Biochemist: How does an antibody grip a surface that mixes acidic side chains, aromatic rings and exposed backbone? That is the problem posed by this site on the high-potential iron-sulfur protein from Leptospira.

The target sequence is: MGFITKLVAEKKTSAPLPDGLHPVSESDPTAKALGFHQDAKQTDFNLYPERKEPGSKNQFCIHCAQFTKIDENWGKCNIISSGLVSTKGWCSAWSQRT

The starting antibody Fv is: VH: QVQLQESGPGLVKPSETLSLTCTVSGYSITIGRRWNWIRQPFGKGLEWMGYILNDILKNFNPSLKNRVTISRDTSKNQFSLKLSSVTAADTAVYYCARGDSGGKLAYWGQGTTVTVSS VL: DIQMTQSPSSLSASVGDRVTITCRASQDISNNLNWYQQKPGKAPKLLIYYAEYLRSGVPSRFSGSGSGTDYTFTISSLQPEDIATYFCQQALKYPTTFGGGTKLEIK

Here is the predicted structure of the unmutated complex.
């Protein structure tokens, strides 16, 4: 597919990717099972109402125990390993990095 | 509406395997949550035993020295605990609980007492 | 493992009293501290999460505060239905661990 989206009004998941790497598809079976989204604001709050709680404000992939940073926008997740996860993502397995 | 209910034998002989099941209703176990077992020995505090989320993400208390197995049966909407080689020290009330993100234990079963005795 | 030291182990107070219970963690837990109420013969019930946030439906007389290693649970005006044992839990690291509990009785 060509990159015909040259100047698009704000694509929430379009942070620049590291060369040769691909984002996790949100249709990935593991990502779906964990309620994962590349943008935590897209979380299904009917399934995961706790993501809206005040105590959950800092729950993002970049702060997760399973996350290994690649750059300021992307990293690898030990659980959802089919591609990259956004630093601004979230899933229900989130736990604090120590 | 989410309800958890423990079931299993109340009496287990020393050296045998304690086996308990948690039946979840009003919520699908396939929705990704940490599904926990916690126990409370008589006169003592709470001890976390482990959780299962799915076949990949599981975690167990090292203090139980690999005696713990937690599994799930999604077709019955259940998850289960096995504790091998039990002694009298394993006599406790056993709870299942749903763990939400950040590790809080938001929903608990009512508990089941297991006594380890000859 | 992170050890949680809870004090006092037991407490008697009168209806209307302010009640304070403390937990100290063996290391900084960055507000990953939850409080539970356990009435006799019942399972624990989550009251407060992330040190200070009240779970929906929990009466406002319950509160939590603290940071780092030191955390406090307060009942501003004790009611008869508050007879219970209270536990803290650190949720920073697995194995998640609990304080030894505080048994609260009414005089």
């Amino acid at each position: 597919m060509g990159f015909i989206t040259k100047l698009v009004a704000e694509k929430k998941t379009s942070a620049p990717l590291p060369d040769g790497l691909h984002p996790v598809s949100e249709s990935d079976p593991t990502a779906k099972a964990l309620g994962f989204h590349q943008d935590a604001k897209q979380t299904d709050f009917n399934l995961y109402p706790e993501r809206k709680e005040p105590g959950s404000k800092n729950q993002f992939c970049i702060h997760c125990a399973q996350f290994t940073k690649i750059d300021e926008n992307w990293g690898k997740c030990n659980i959802i390993s089919s591609g990259l996860v956004s630093t601004k993502g979230w899933c229900s397995a989130w736990s604090q990095r120590t | 509406q989410v309800q958890l209910q423990e079931s299993g034998p109340g009496l287990v002989k020393p050296s045998e395997t304690l086996s308990l099941t948690c039946t979840v209703s009003g919520y699908s176990i396939t929705i990704g949550r940490r599904w926990n077992w916690i126990r409370q020995p008589f006169g003592k505090g709470l001890e976390w035993m482990g959780y299962i989320l799915n076949d990949i993400l599981k975690n167990f208390n090292p203090s139980l020295k690999n005696r713990v197995t937690i599994s799930r049966d999604t077709s019955k909407n259940q998850f289960s605990l096995k504790l091998s080689s039990v002694t009298a020290a394993d006599t406790a009330v056993y709870y299942c609980a749903r763990g939400d993100s950040g590790g809080k234990l938001a929903y608990w079963g009512q508990g089941t007492t297991v006594t380890v005795s000859s | 493992d992170i050890q949680m030291t809870q004090s006092p182990s037991s407490l008697s107070a009168s209806v209307g009293d302010r009640v304070t219970i403390t937990c100290r963690a063996s290391q900084d837990i960055s507000n990953n501290l939850n409080w539970y109420q356990q009435k006799p013969g019942k399972a624990p019930k989550l009251l407060i999460y992330y040190a200070e946030y009240l779970r929906s439906g929990v009466p406002s007389r319950f509160s939590g505060s603290g940071s780092g290693t030191d955390y406090t649970f307060t009942i501003s005006s004790l009611q008869p239905e508050d007879i219970a044992t209270y536990f803290c839990q650190q949720a920073l690291k697995y194995p998640t661990t609990f304080g030894g509990g505080t048994k609260l009785e009414i005089k």

Structural biologist: All the structures and outcomes here are predictions from a model, untested by experiment. HC and LC mark the antibody's heavy and light chains, and residues without a chain label belong to the target. Numbering runs sequentially along each chain, not by an antibody scheme.

At the start, HC G32, HC R33 and HC R34 in CDR-H1 hydrogen-bond to the target's backbone, and HC R33 forms a salt bridge with E50. In CDR-H3, HC S101 hydrogen-bonds to Q59 and rests against W90, while HC K104 pairs with E53. Each mutant is compared with the incumbent, the best design so far.

Biochemist: What does HC S101W + LC Y50R do?

Structural biologist: Computed binding goes down sharply. HC S101 starts against Q59 and W90, and LC Y50 grazes G55, but the mutant has no reliable placement on the target. Tryptophan may be too bulky, though either edit could be responsible.

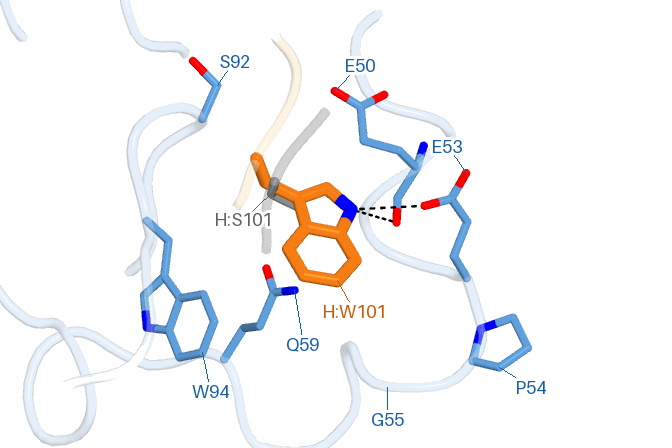
HC S101W is shown near target E50, Q59 and W94, with the old side chain gray, the new one orange and target residues blue. Each close-up shows one of several predicted models, with close polar atoms joined by dashes; the discussion ignores those that don't recur across predictions.

Biochemist: What about HC L57I + HC S101R?

Structural biologist: It ranks far lower, so the starting design stays. HC L57 in CDR-H2 originally lies against I79, and the mutant's position is too uncertain to read new contacts. Replacing serine with a long, charged arginine is the more drastic edit, but the pair cannot be separated.

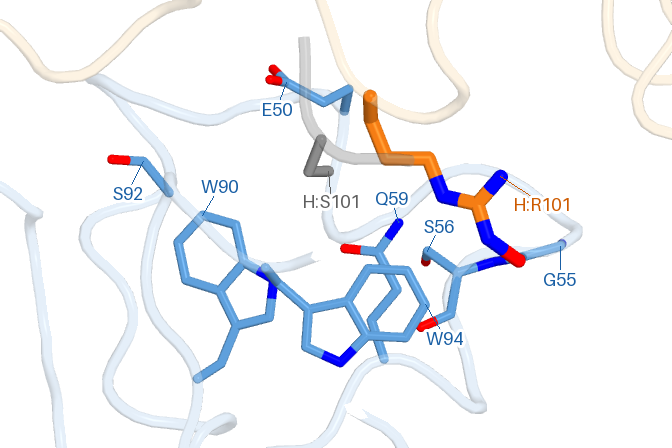
HC S101R is shown with target E50, Q59, W90 and W94.

Biochemist: And HC S101T alone?

Structural biologist: Predicted binding is stronger, and this becomes the incumbent. Threonine keeps the Q59 hydrogen bond and the W90 contact, and adds packing against S92. Its methyl group plausibly fills space while the hydroxyl keeps its job. Elsewhere HC I56 meets I79, while HC G102 loses its backbone bond to W94 and LC Y53 leaves G55.

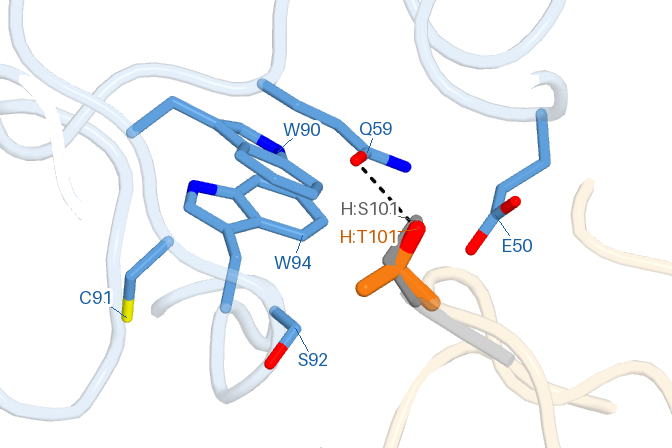
HC S101T is shown among target Q59, W90, S92 and W94.

Biochemist: How does HC T101Q + LC L92G fare?

Structural biologist: It ranks far below the incumbent. Glutamine lies against E50 and W90 and bonds to the S92 backbone, but gives up Q59. In CDR-L3, glycine removes the leucine's packing against Q96 and T98. Either loss could matter, as could glycine's flexibility.

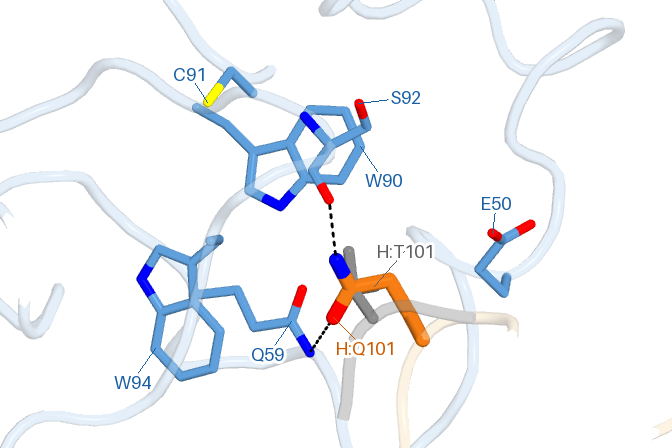
HC T101Q is shown with target E50, Q59, W90 and S92.

Biochemist: What happens with HC D100E, in CDR-H3?

Structural biologist: Computed binding goes up, and the edit joins HC S101T in the incumbent. Both acids lie against E50 despite sharing its charge. What changes is that neighbouring HC T101 gains hydrogen bonds to E50 through its backbone and side chain. The longer acid may let the loop settle differently.

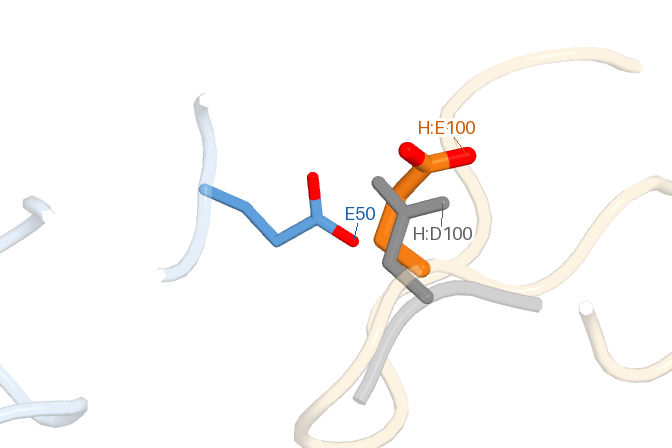
HC D100E is shown beside target E50.

Biochemist: What does LC S30I do in CDR-L1?

Structural biologist: It is predicted to be harmless, with no real gain, and is not kept. Serine has no lasting contact, and isoleucine only brushes Q96 and R97, which suggests a peripheral position. LC Y53 regains G55, while HC R34 loses a bond to the W94 backbone.

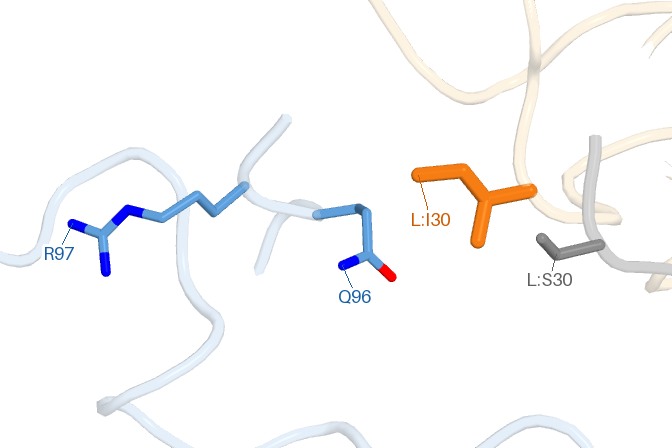
LC S30I is shown with target Q96 and R97.

Biochemist: And HC G32P + LC K93I?

Structural biologist: Predicted binding is much weaker. The glycine backbone hydrogen-bonds to A33, Y48 and S92, whereas proline keeps only the Y48 bond. LC position 93 touches T98 with either side chain. Proline has no amide hydrogen to donate and restricts the backbone, making it the likelier cause, though it is not isolated.

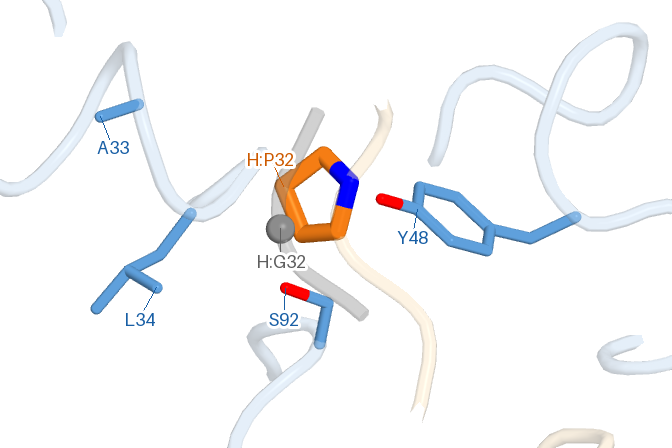
HC G32P is shown with target A33, L34, Y48 and S92.

Biochemist: What about HC R34H, in the same heavy-chain loop?

Structural biologist: That is predicted to be very harmful. Arginine lies against A93 and bonds to the backbone of A93 and W94, while histidine hardly reaches A93. HC T101 also trades its E50 bonds for Q59. Histidine is probably too short to replace arginine as a donor to those carbonyls.

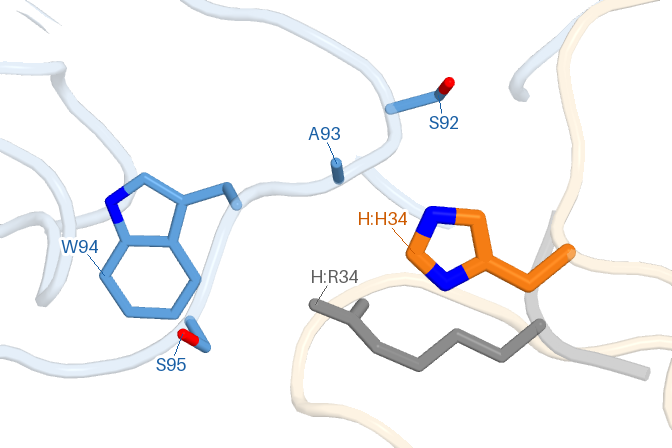
HC R34H is shown beside target S92, A93, W94 and S95.

Biochemist: How does HC T101Y compare?

Structural biologist: Computed binding goes down steeply. Threonine bonds to E50 and nestles against E50 and W90; with tyrosine, no dependable bound arrangement emerges. This single edit suggests there is too little room for a large ring, consistent with the earlier mutants carrying big side chains here.

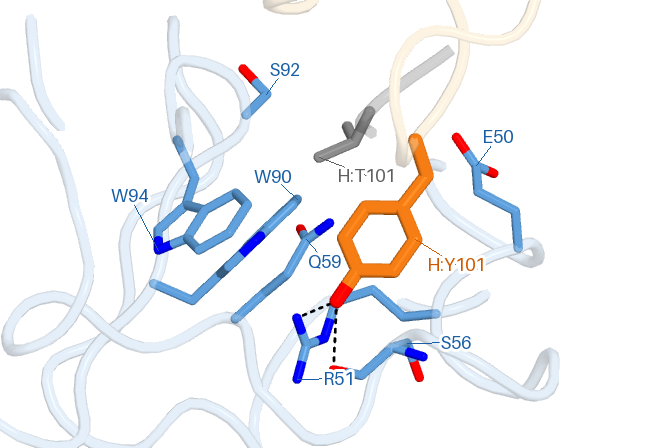
HC T101Y is shown among target E50, Q59, W90 and W94.

Biochemist: What comes of HC L53E, in CDR-H2?

Structural biologist: It ranks about level, so the incumbent stays. Glutamate preserves leucine's packing against L34 and A93 and adds a hydrogen bond and packing with S92. However, HC R34 loses its packing against A93 and HC T101 loses a bond to E50, so gains and losses may cancel.

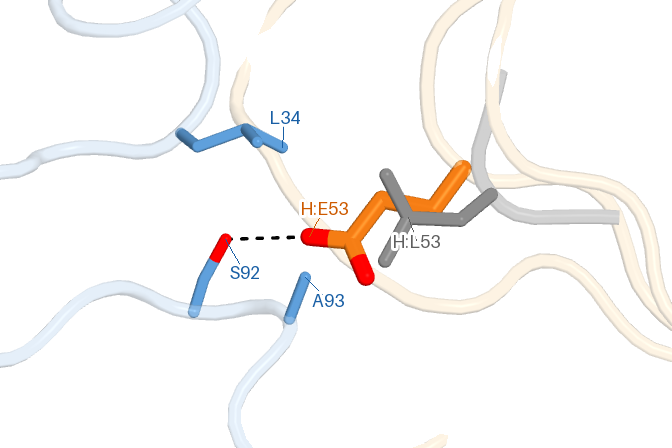
HC L53E is shown with target L34, S92 and A93.

Biochemist: And LC Y50T, in CDR-L2?

Structural biologist: Predicted binding is weaker. In the incumbent, tyrosine rests on G55, which threonine scarcely reaches. Glycine leaves its backbone exposed, and a broad ring probably covers it better. LC Y53 picks up contact with G55, but HC T101 loses its backbone bond to E50.

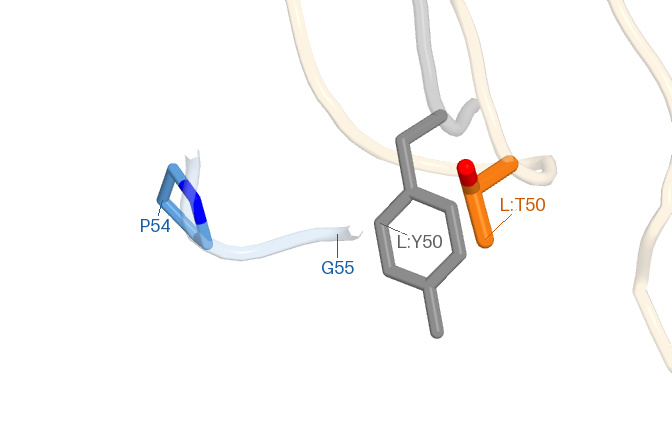
LC Y50T is shown beside target P54 and G55.

Biochemist: What does HC K58Q + LC A91G give?

Structural biologist: It ranks higher, and both edits enter the incumbent. Neither position, in CDR-H2 and CDR-L3 respectively, holds a stable target contact before or after. HC T101 exchanges its E50 bonds and W90 packing for a Q59 bond and W94 packing. The effect may be indirect, but the contacts do not explain it, and neither edit can take sole credit.

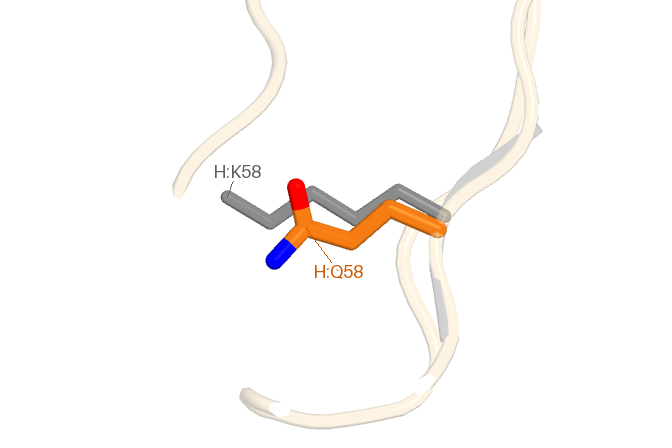
HC K58Q is shown with no target residue close enough to be drawn.

Biochemist: What about HC E100Y?

Structural biologist: Computed binding is essentially unchanged, and glutamate stays. Tyrosine still lies against E50 and removes a negative charge near E50 and E53, while HC G32 loses its bond to Y48. Relieving that apparent repulsion brings no net benefit here.

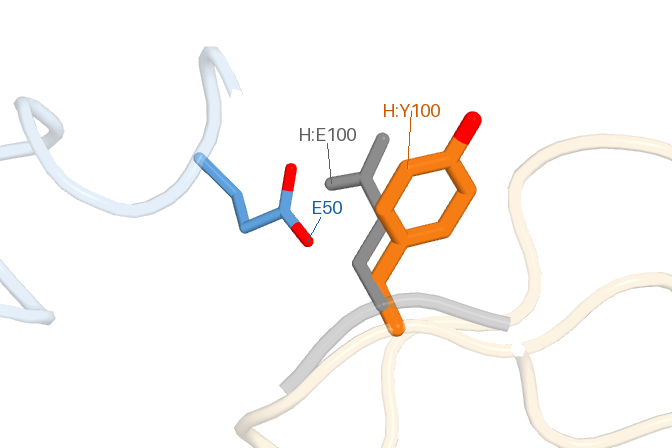
HC E100Y is shown next to target E50.

Biochemist: How does HC I31M do, in CDR-H1?

Structural biologist: It ranks about the same and is not adopted. Isoleucine sits against Y48, whereas methionine only skims A33 and Y48. HC G32 also loses its Y48 bond, and HC L53 its L34 contact. The contacts do not explain why these losses cost so little.

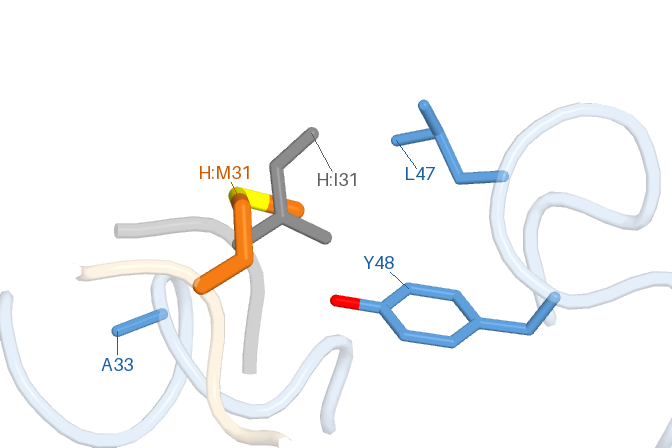
HC I31M is shown with target A33, L47 and Y48.

Biochemist: And LC L92A?

Structural biologist: It is predicted to be harmless, and the incumbent is unchanged. Leucine's packing against Q96 shrinks to a light touch, while LC N32 gains a hydrogen bond to Q96 that may compensate. A large side chain seems dispensable here, although that does not clear the earlier glycine edit.

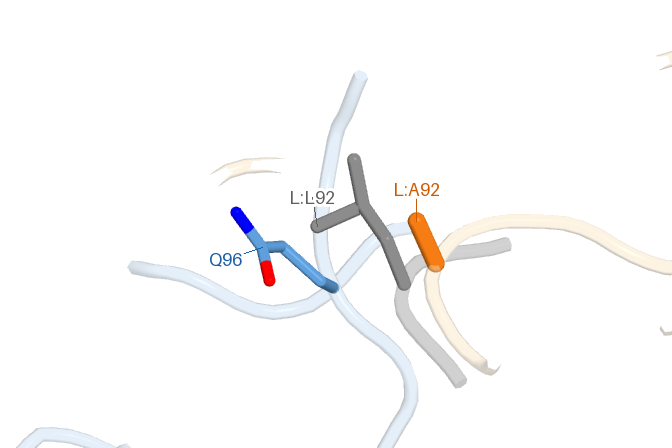
LC L92A is shown beside target Q96.

Biochemist: What is the effect of HC K104S?

Structural biologist: Predicted binding is far weaker. Lysine forms a salt bridge with E53, and serine makes no persistent contact. Nearby, HC E100 comes away from E50 and HC T101 rearranges its hydrogen bonds. The lysine probably both complements the acidic patch and helps position CDR-H3.

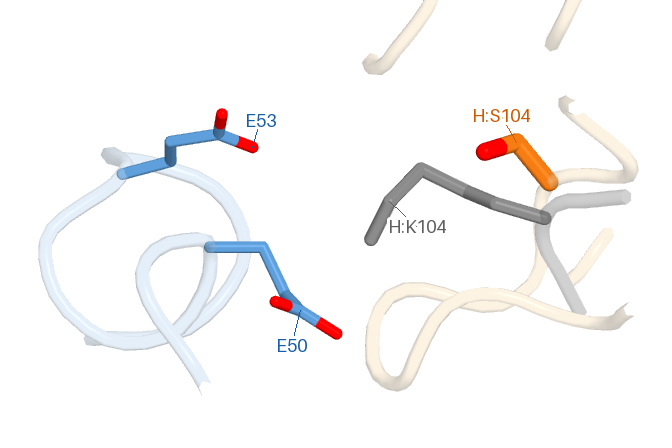
HC K104S is shown with target E50 and E53.

Biochemist: What happens with HC T101S, restoring the starting residue?

Structural biologist: The mutant ranks much lower. Serine keeps the Q59 hydrogen bond but loses the packing against W94, and new contacts elsewhere with L47 and T98 do not make up for it. Threonine beats serine in both backgrounds, which points to its methyl group, through packing or by steadying the loop.

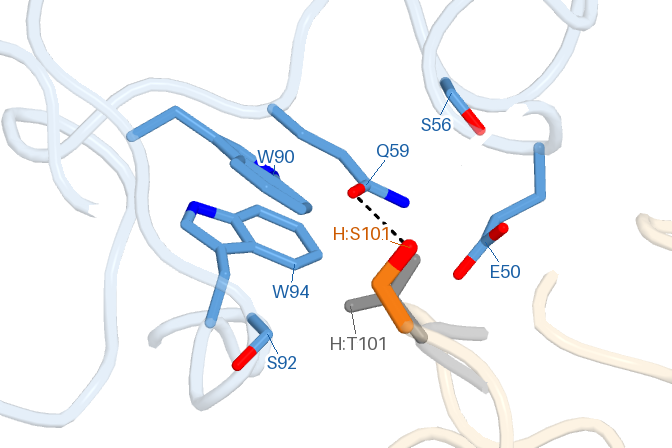
HC T101S is shown among target Q59, W90, S92 and W94.

Biochemist: And HC L53R?

Structural biologist: It is predicted to be strongly harmful. Leucine fits against L34 and A93, but the arginine mutant cannot be placed with confidence. Since glutamate is tolerated, simply being charged is unlikely to be the problem. Arginine's length, or its positive charge near the CDR-H1 arginines, may be.

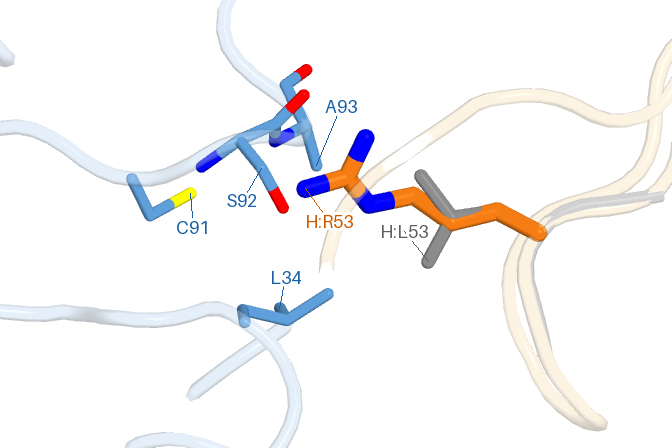
HC L53R, laid onto the earlier design's pose, is shown with target L34, S92 and A93.

Biochemist: Which design comes out best overall?

Structural biologist: The one carrying HC K58Q + HC D100E + HC S101T + LC A91G. It ranks far higher than the start, and its interface is predicted with confidence.

Its sequence is: VH: QVQLQESGPGLVKPSETLSLTCTVSGYSITIGRRWNWIRQPFGKGLEWMGYILNDILQNFNPSLKNRVTISRDTSKNQFSLKLSSVTAADTAVYYCARGETGGKLAYWGQGTTVTVSS VL: DIQMTQSPSSLSASVGDRVTITCRASQDISNNLNWYQQKPGKAPKLLIYYAEYLRSGVPSRFSGSGSGTDYTFTISSLQPEDIATYFCQQGLKYPTTFGGGTKLEIK

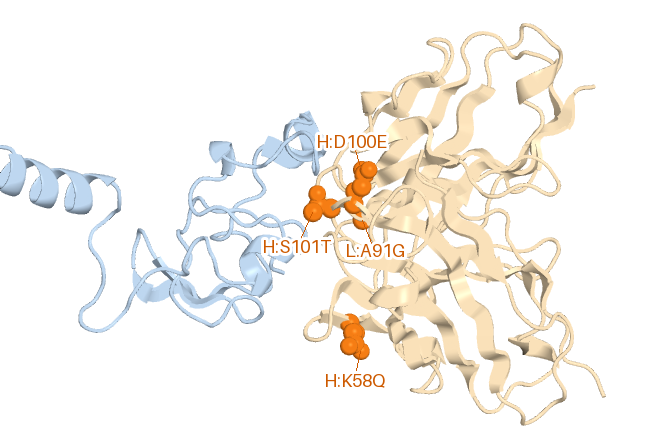
The whole final complex is shown with the target pale blue, the binder pale orange and side chains that differ from the start as orange spheres.

Biochemist: So what does this target want from a binder?

Structural biologist: The predictions favor a CDR-H1 that hydrogen-bonds to the target's backbone, with glycine at HC 32 against A33 and a long arginine at HC 34 reaching A93 and W94. They favor positive partners for the acidic patch, especially lysine at HC 104 for E53. HC R33 pairs with E50, though no mutant probes it. At HC 101 they favor threonine, which is small, offers Q59 a hydroxyl and packs against W94.

Around that core, glutamate ranks above aspartate at HC 100, with tyrosine doing about as well as glutamate. Tyrosine at LC 50 suits G55, and leucine or glutamate at HC 53 fits against L34 and A93. HC Q58 and LC G91 are favored as a pair, while HC 31, LC 30 and LC 92 each tolerate some change.

The predictions argue against serine or bulky residues at HC 101, arginine at HC 53, and shortening HC R34, HC K104 or LC Y50. Proline at HC 32 is probably also best avoided.